Biochemist: The target is spore germination protein PE from Planococcaceae: MGNMQETINVLRIAMEGEFGRDNSLSFITPAGIYFGKLIAIKEETREPTNADELVPINYSKANFYTRSELKSQDNHFLNDLDFSETILLEDVRFKTGKTVNHIKHAVLNINQIISVQLVANSAIDDVLKNY

The starting minibinder is: SEAAKRLLERIKAVIRRQAKRAFDAATAQAAQELNETGDEEQMRSSIRSSVKAIVKTTERLVKQAEERVAEIDNS

The predicted pose of the binder on its target:
């Protein structure tokens, strides 16, 4: 199995293309299973359009700038640090125990992800029933 | 010695974990400040200061660990 970060980066690119229309990503974590679409975070970070987006987008901005500033320090001891890269999801469904929750956005730390898979949007309800 | 080298690498692993926690905490604090103030430039400045401080502290801790392990090898 390859690096989890590397796998997510490949899926991020695929989700920005044609696969993003009919598919979502599933993430298995110790807390449960999450489904959602990745939001790309770049130097030109997206501005929130409503209150529900504000908290997750601002966390993603802070994470991006922290990682960028650390990289600019060019510290050899810290360059290999398993620094928690976060991912930002939208159109999120998640299940903990028997409860399924729907929220507009969620932030996950990559080091909490056990597995990631591409899932057809039409299959999400069935996966949630069986998880 | 090989034992000293292994001890140093274990101490360095602890230092990396501590630095990771500090970066995560700085990120969370900066995000909270941005939520409350809406001032992205203030957040970026706060992050810059926090990152520099964490890096400096980490460098000091690594140097201290190297010195302490060297003392053990020489005793």
């Amino acid at each position: 199995m390859g690096n989890m970060q590397e796998t997510i980066n490949v899926l991020r690119i695929a989700m920005e293309g044609e696969f993003g229309r009919d598919n979502s990503l599933s993430f298995i974590t110790p807390a449960g299973i999450y489904f959602g679409k990745l939001i790309a975070i770049k130097e030109e970070t997206r501005e929130p359009t409503n209150a529900d987006e504000l908290v997750p987008i601002n966390y993603s901005k802070a994470n991006f700038y922290t990682r960028s500033e650390l990289k600019s320090q060019d510290n050899h001891f810290l360059n290999d640090l398993d620094f928690s890269e976060t991912i930002l999801l939208e159109d999120v469904r998640f299940k903990t125990g028997k409860t399924v929750n729907h929220i507009k956005h969620a932030v996950l730390n990559i080091n909490q992800i056990i597995s990631v898979q591409l899932v057809a949007n039409s299959a999400i309800d069935d996966v949630l029933k069986n998880y | 010695s090989e034992a000293a080298k292994r001890l140093l690498e274990r101490i360095k692993a602890v230092i990396r974990r501590q630095a990771k926690r500090a970066f995560d905490a700085a990120t969370a604090q900066a995000a909270q400040e941005l939520n409350e103030t809406g001032d992205e430039e203030q957040m970026r400045s706060s992050i810059r200061s926090s990152v520099k401080a964490i890096v400096k502290t980490t460098e000091r801790l690594v140097k201290q660990a190297e010195e302490r392990v060297a003392e053990i090898d020489n005793s």

Structural biologist: Every structure and every shift in binding here is computed, not measured.

Biochemist: With serine in place of the binder's Asp24, which is predicted to bind more strongly, the variant or the start?

Structural biologist: The variant, which becomes the current lead. On the binder's first helix, Asp24 hydrogen-bonds to target Ser84, whereas serine reaches the backbone of Phe83. That target loop carries Asp82 and Glu85, so shedding a negative charge probably helps.

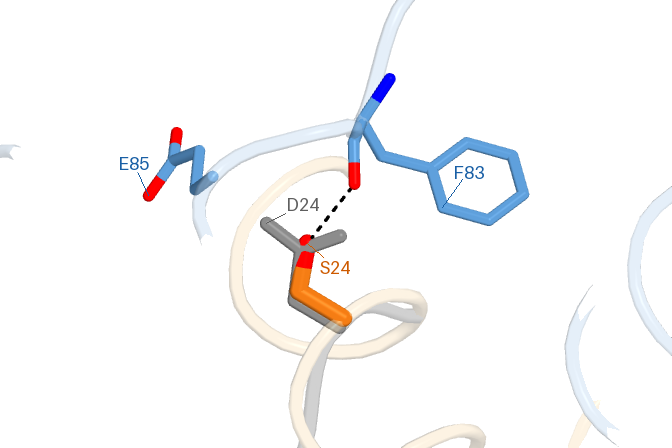
Serine in place of Asp24 near target Phe83 and Glu85, with the old binder overlaid on the new pose (old side chain gray, new orange, target blue). Dashes in these pictures mark polar contacts in a single prediction; the text follows the consensus of the predictions, so the two can differ.

Biochemist: Does predicted binding go down with threonine in place of Ala30?

Structural biologist: No, it stays about level, and we keep alanine. Either residue only grazes target Ala62, so the extra bulk seems to find little use.

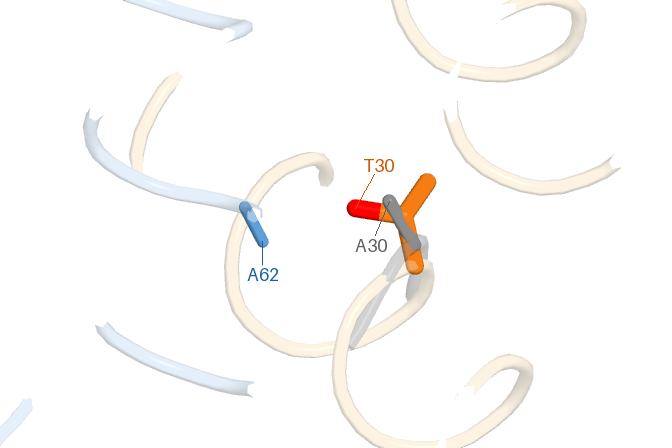
Threonine in place of Ala30, beside target Ala62.

Biochemist: What is the outcome with phenylalanine in place of Ser24 and leucine in place of Thr27?

Structural biologist: Impaired binding is predicted. Phe24 lies against target Thr86, Val107, Leu108 and Asn109, and Leu27 adds Tyr59, but the hydrogen bonds to the target's Phe83 backbone and Thr66 disappear. The new packing may not repay those losses, though neither change is tested alone.

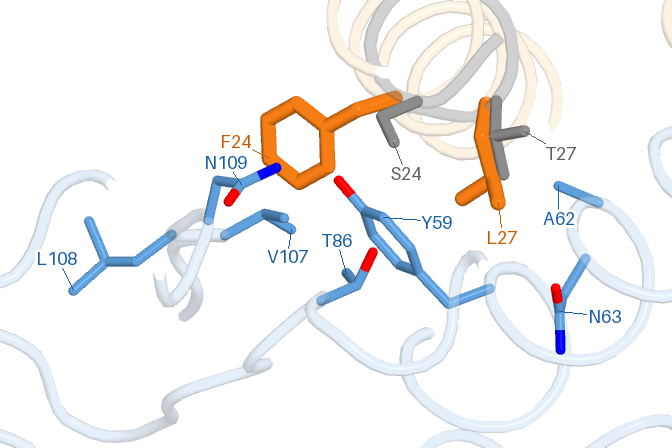
Phenylalanine in place of Ser24 and leucine in place of Thr27, with target Tyr59, Ala62, Thr86 and Val107.

Biochemist: Do leucine in place of Lys20, threonine in place of Ala31 and asparagine in place of Arg44 help or hurt?

Structural biologist: Together they are a large predicted liability. Lys20 lies along target Leu81, Asp82 and Phe83 and forms a salt bridge with Glu85; leucine keeps only Phe83. Thr31 adds target Asn58, and Asn44 still meets Tyr65. Losing a positive charge beside an acidic loop is my main suspect.

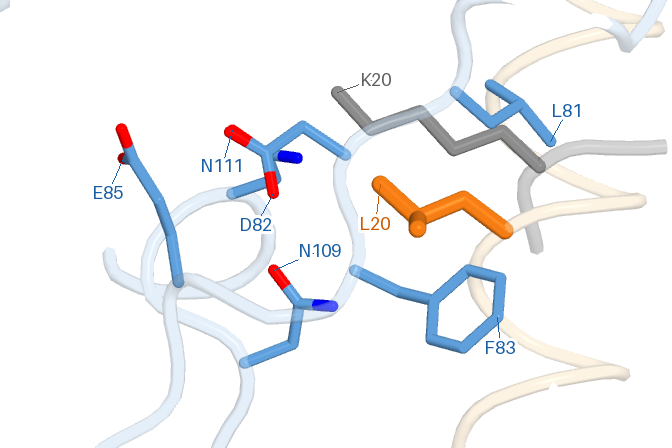
Leucine in place of Lys20, with target Leu81, Asp82, Phe83 and Glu85.

Biochemist: Is affinity gained or lost with tryptophan in place of Arg16 and leucine in place of Val55?

Structural biologist: Predicted affinity drops steeply. Trp16 still touches target Phe77 but lacks arginine's hydrogen bond to that backbone and its contact with Leu81. On the second helix, Leu55 trades target Asn75 for Leu70. Binder Ile15 and Thr58 also lose Phe77, suggesting a disturbed fit around that ring.

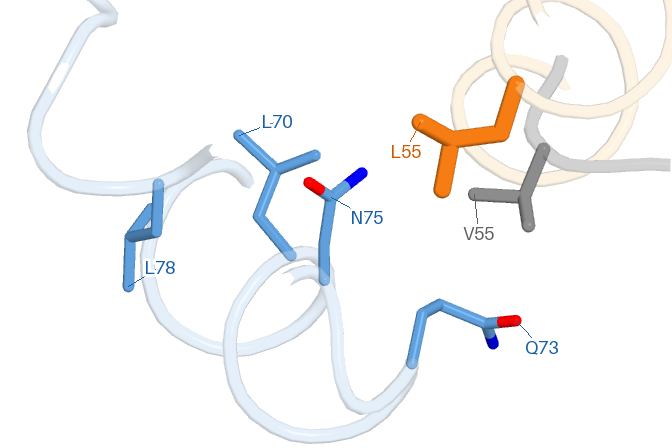
Leucine in place of Val55, with target Leu70, Gln73 and Asn75.

Biochemist: How does aspartate in place of Asn35, with alanine in place of Arg44, rank against the current lead?

Structural biologist: The lead is predicted to bind more strongly. The hydrogen bond from position 35 to target Asn58 survives, as does the contact from 44 to Tyr65, so contacts don't explain it. Both changes make the binder more negative, which may suit this acidic surface poorly.

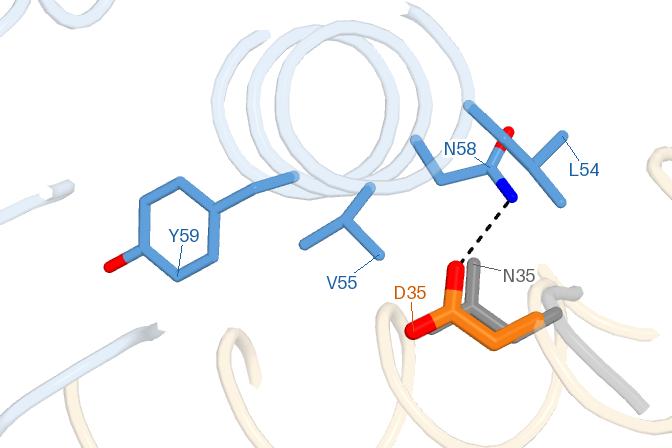
Aspartate in place of Asn35, with target Val55, Asn58 and Tyr59.

Biochemist: Does binding fall with tyrosine in place of Ala19 and alanine in place of Val55?

Structural biologist: Yes, in the prediction it does. Ala19 sits at the fringe of target Leu78 and Leu81, and tyrosine finds no stable contact. Ala55 keeps target Gln73 but loses Asn75, as does binder Glu59, whose hydrogen bond goes. The smaller side chain may leave that loop less supported.

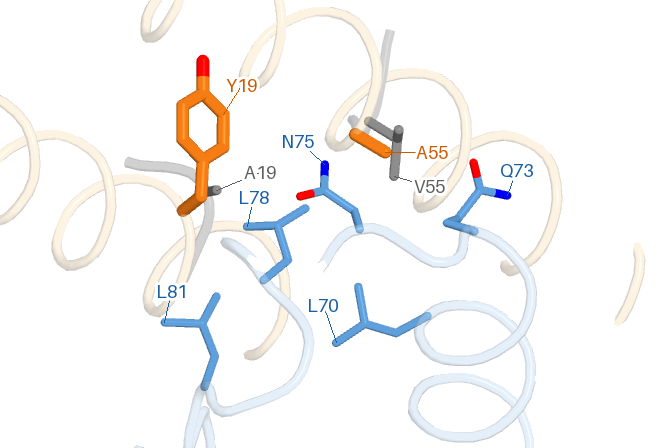
Tyrosine in place of Ala19 and alanine in place of Val55, with target Gln73, Asn75, Leu78 and Leu81.

Biochemist: What comes of lysine in place of Phe23, tyrosine in place of Arg48 and alanine in place of Val62?

Structural biologist: Predicted binding is severely impaired, and the variant can't be placed reliably on the target. In the lead, Phe23 nestles among target Leu70, Leu78, Leu81 and Phe83, Arg48 meets Glu69, and Val62 meets Phe77. A charge in that hydrophobic patch is a plausible cause, but the other changes may contribute.

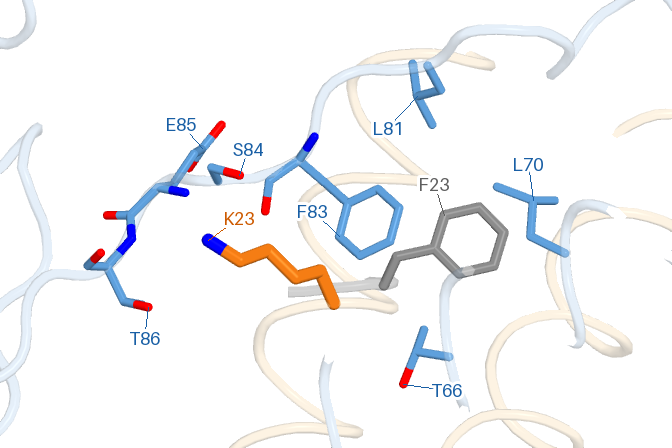
Lysine in place of Phe23, overlaid on the earlier pose, with target Leu70, Leu81 and Phe83.

Biochemist: Is tyrosine in place of Val51 an improvement or a liability?

Structural biologist: A predicted liability. Tyrosine keeps valine's contacts with target Glu69 and Leu70, adds Gln73 and hydrogen-bonds to the Leu70 backbone. But binder Val55, one turn along, loses Gln73 and Asn75, so the ring seems to gain at its neighbour's expense.

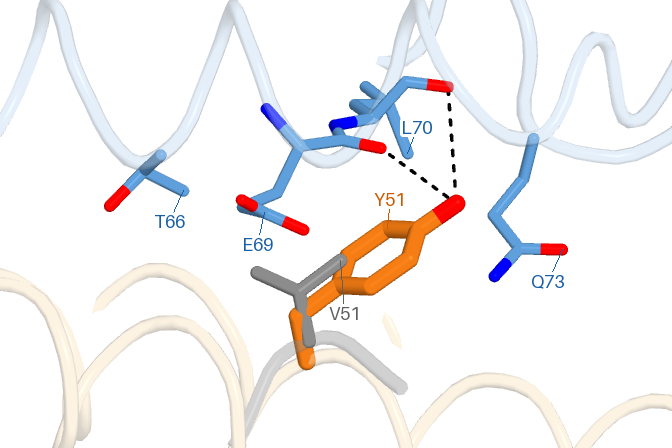
Tyrosine in place of Val51, with target Glu69, Leu70 and Gln73.

Biochemist: Does affinity rise or fall with phenylalanine in place of both Ile15 and Lys20?

Structural biologist: It is predicted to fall a long way. Position 15 still touches target Phe77. Phe20 rests on target Asp82, Phe83 and Ser84, giving up Leu81 and the Glu85 salt bridge. That again suggests the loop favors lysine, although crowding at 15 could also matter.

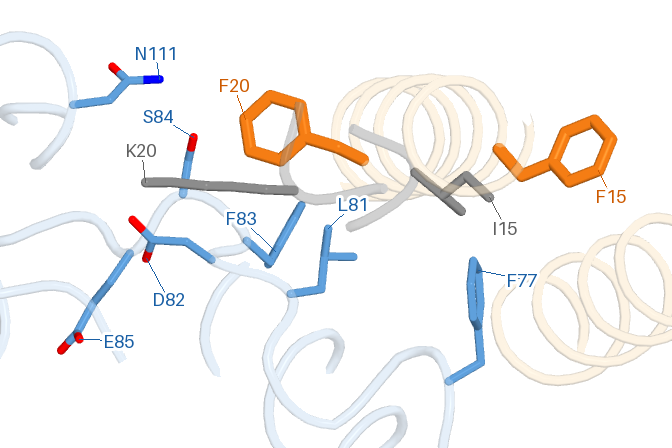
Phenylalanine in place of Ile15 and Lys20, with target Phe77, Asp82, Phe83 and Glu85.

Biochemist: Which ranks higher, the current lead or a variant with glutamine in place of Glu40?

Structural biologist: The lead has the stronger predicted binding. Glutamine removes a like-charge pairing with target Glu47 and hydrogen-bonds to Lys61 and Tyr65, but loses glutamate's packing on both and its salt bridge with Lys61. Those apparently outweigh the repulsion.

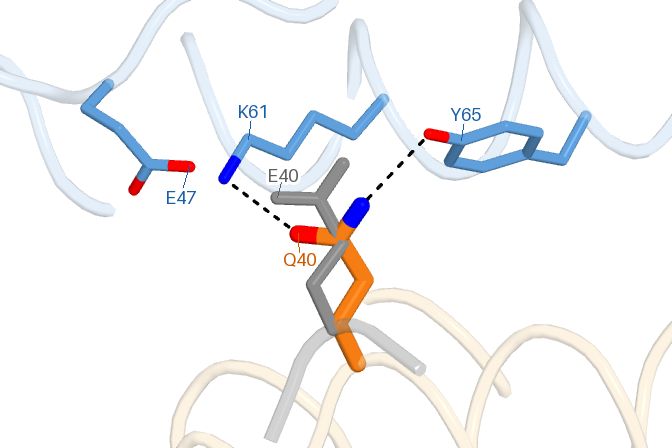
Glutamine in place of Glu40, with target Glu47, Lys61 and Tyr65.

Biochemist: Does binding decline with arginine in place of Ile15, tyrosine in place of Phe23 and alanine in place of Ser24?

Structural biologist: Yes, sharply, by prediction. Arg15 loses target Phe77 and Ala24 loses the backbone hydrogen bond, neither finding a lasting replacement. Tyr23 leaves the hydrophobic patch for target Thr66 and Arg67, hydrogen-bonding to the latter's backbone. Its hydroxyl may be unwelcome in the patch, but blame can't be divided.

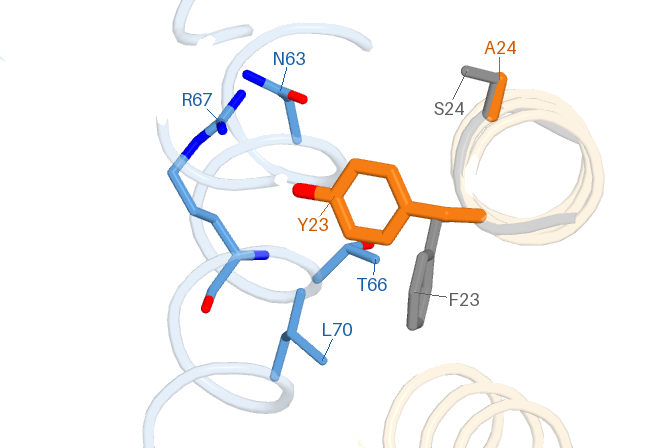
Tyrosine in place of Phe23 and alanine in place of Ser24 near target Thr66, Arg67 and Leu70, with the old binder overlaid on the new pose.

Biochemist: How would you characterise leucine in place of Phe23, phenylalanine in place of Thr27 and lysine in place of Arg48?

Structural biologist: As improved predicted binding, and all three enter the current lead. Thr27 touches target Ala62 and Asn63 and hydrogen-bonds to Thr66; phenylalanine packs against those and also Ile41, Tyr59, Phe83 and Thr86. The smaller Leu23 retains only target Leu70 and Phe83, and Lys48 keeps Glu69. The ring seems to fill a broad hollow, though credit belongs to the set.

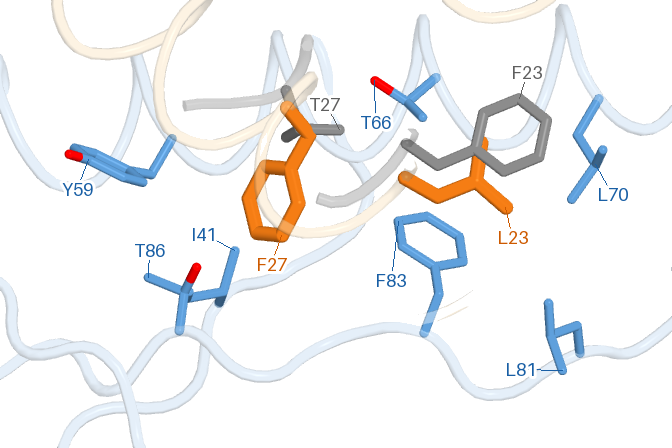
Phenylalanine in place of Thr27 and leucine in place of Phe23, with target Ile41, Tyr59, Leu70 and Phe83.

Biochemist: Are valine in place of Ile15 and asparagine in place of Ser24 a help or a hindrance?

Structural biologist: They improve predicted binding, and both join the current lead. Valine preserves the contact with target Phe77. Ser24 by now hydrogen-bonds to the target backbone at Phe83 and Glu85; asparagine bonds to it at Glu85 and Thr86, and to the Thr86 side chain. An amide both donates and accepts hydrogen bonds, which may suit this site, though valine could contribute too.

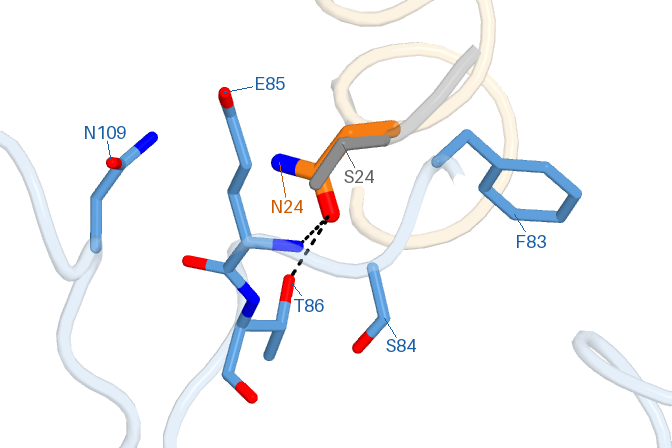
Asparagine in place of Ser24, with target Phe83, Glu85 and Thr86.

Biochemist: Does histidine in place of Phe27 gain or lose affinity?

Structural biologist: It loses predicted affinity. Histidine hydrogen-bonds to the backbone of target Tyr59 but no longer packs against Tyr59, Thr66 or Phe83. This lone change suggests the hollow prefers a larger, less polar ring.

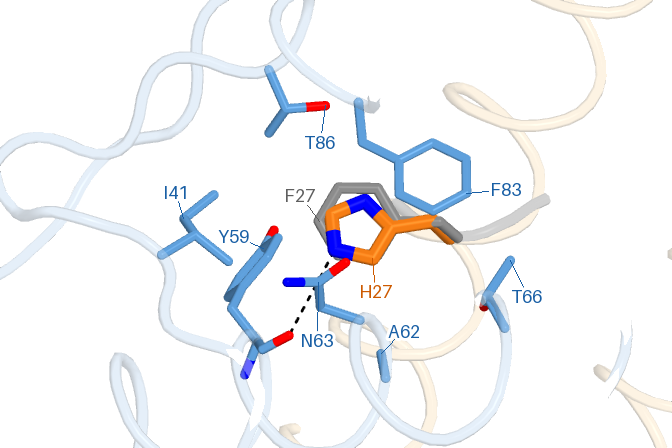
Histidine in place of Phe27, with target Tyr59, Thr66 and Phe83.

Biochemist: How does threonine in place of Lys52 compare with the current lead?

Structural biologist: They look equivalent in predicted binding, so lysine stays. It only brushes target Glu69 and Gln73, while threonine hydrogen-bonds to Gln73. An exposed bond like this competes with water and may be worth little.

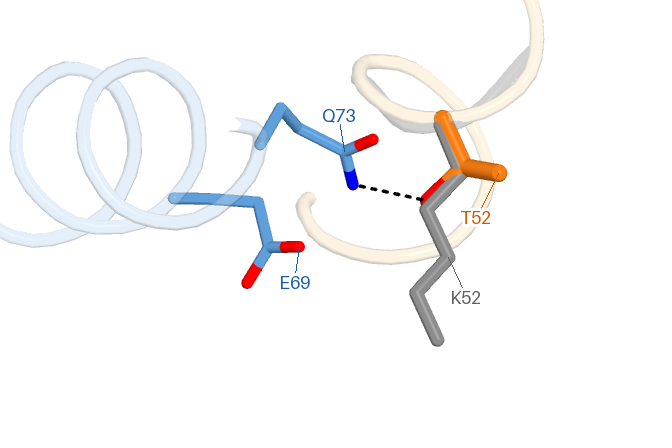
Threonine in place of Lys52, with target Glu69 and Gln73.

Biochemist: Does binding go down with tyrosine in place of Lys12 and leucine in place of Asn24?

Structural biologist: Yes, a large drop is predicted. Tyr12 keeps the contact with target Phe77. Leu24 touches target Phe83 and Glu85, but its side chain cannot make asparagine's hydrogen bonds, and binder Lys20 loses Phe83. I suspect position 24, though it isn't isolated.

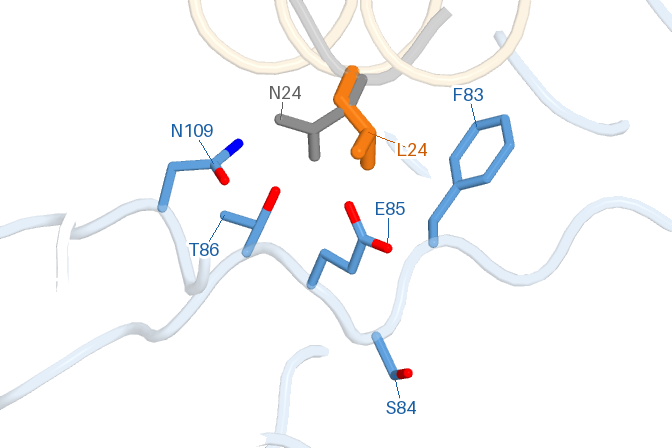
Leucine in place of Asn24, with target Phe83, Glu85 and Thr86.

Biochemist: What results from asparagine in place of Arg21, methionine in place of Phe27 and alanine in place of Leu34?

Structural biologist: Much weaker predicted binding. Position 21 hardly reaches the target either way. Methionine loses target Ile41, Tyr59, Thr66 and Phe83, and Ala34 almost lets go of Asn58. Both probably leave the interface less well filled.

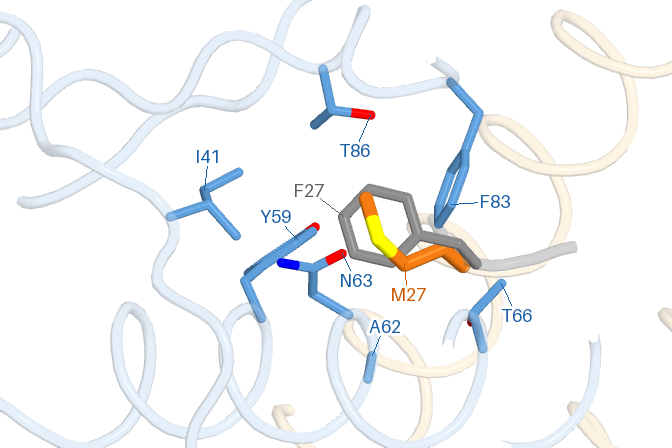
Methionine in place of Phe27, with target Ile41, Tyr59, Thr66 and Phe83.

Biochemist: Which design comes out best overall?

Structural biologist: The one carrying Val15, Leu23, Asn24, Phe27 and Lys48. It has a confidently modelled interface and is predicted to bind far better than the start: SEAAKRLLERIKAVVRRQAKRALNAAFAQAAQELNETGDEEQMRSSIKSSVKAIVKTTERLVKQAEERVAEIDNS

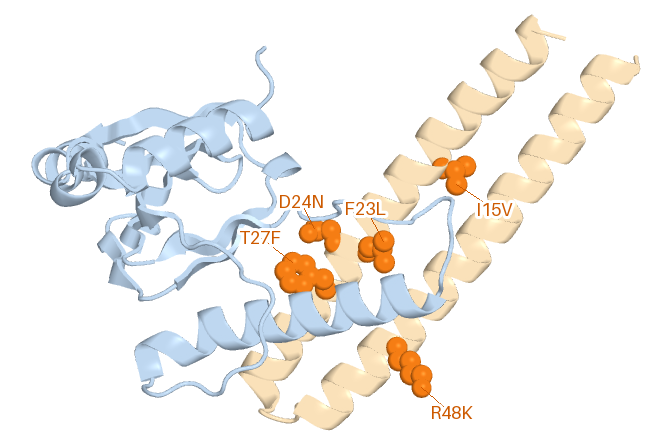
The final complex, target pale blue and binder pale orange, with side chains that differ from the start as orange spheres.

Biochemist: So what does this target want from a binder?

Structural biologist: On the binder's first helix, the predictions favor phenylalanine at 27, between the target's helix and Phe83, with hydrophobic leucine at 23 against target Leu70 and Phe83. The acidic loop suits a neutral hydrogen-bonding residue at 24, asparagine in the best design, and lysine at 20. Binder Val15, Arg16 and Val62 gather around target Phe77.

On the second helix, they favor glutamate at 40 opposite target Lys61 and compact valines at 51 and 55. Binder Met43 and Ile47 rest against target Ala62 and Tyr65 but are untested, while 30 and 52 tolerate threonine.

They disfavor histidine at 27, a bulky ring at 51 and glutamine at 40. With less certainty, because the changes come in groups, avoid polar or charged groups at 23 and hydrophobic replacements at 20 and 24.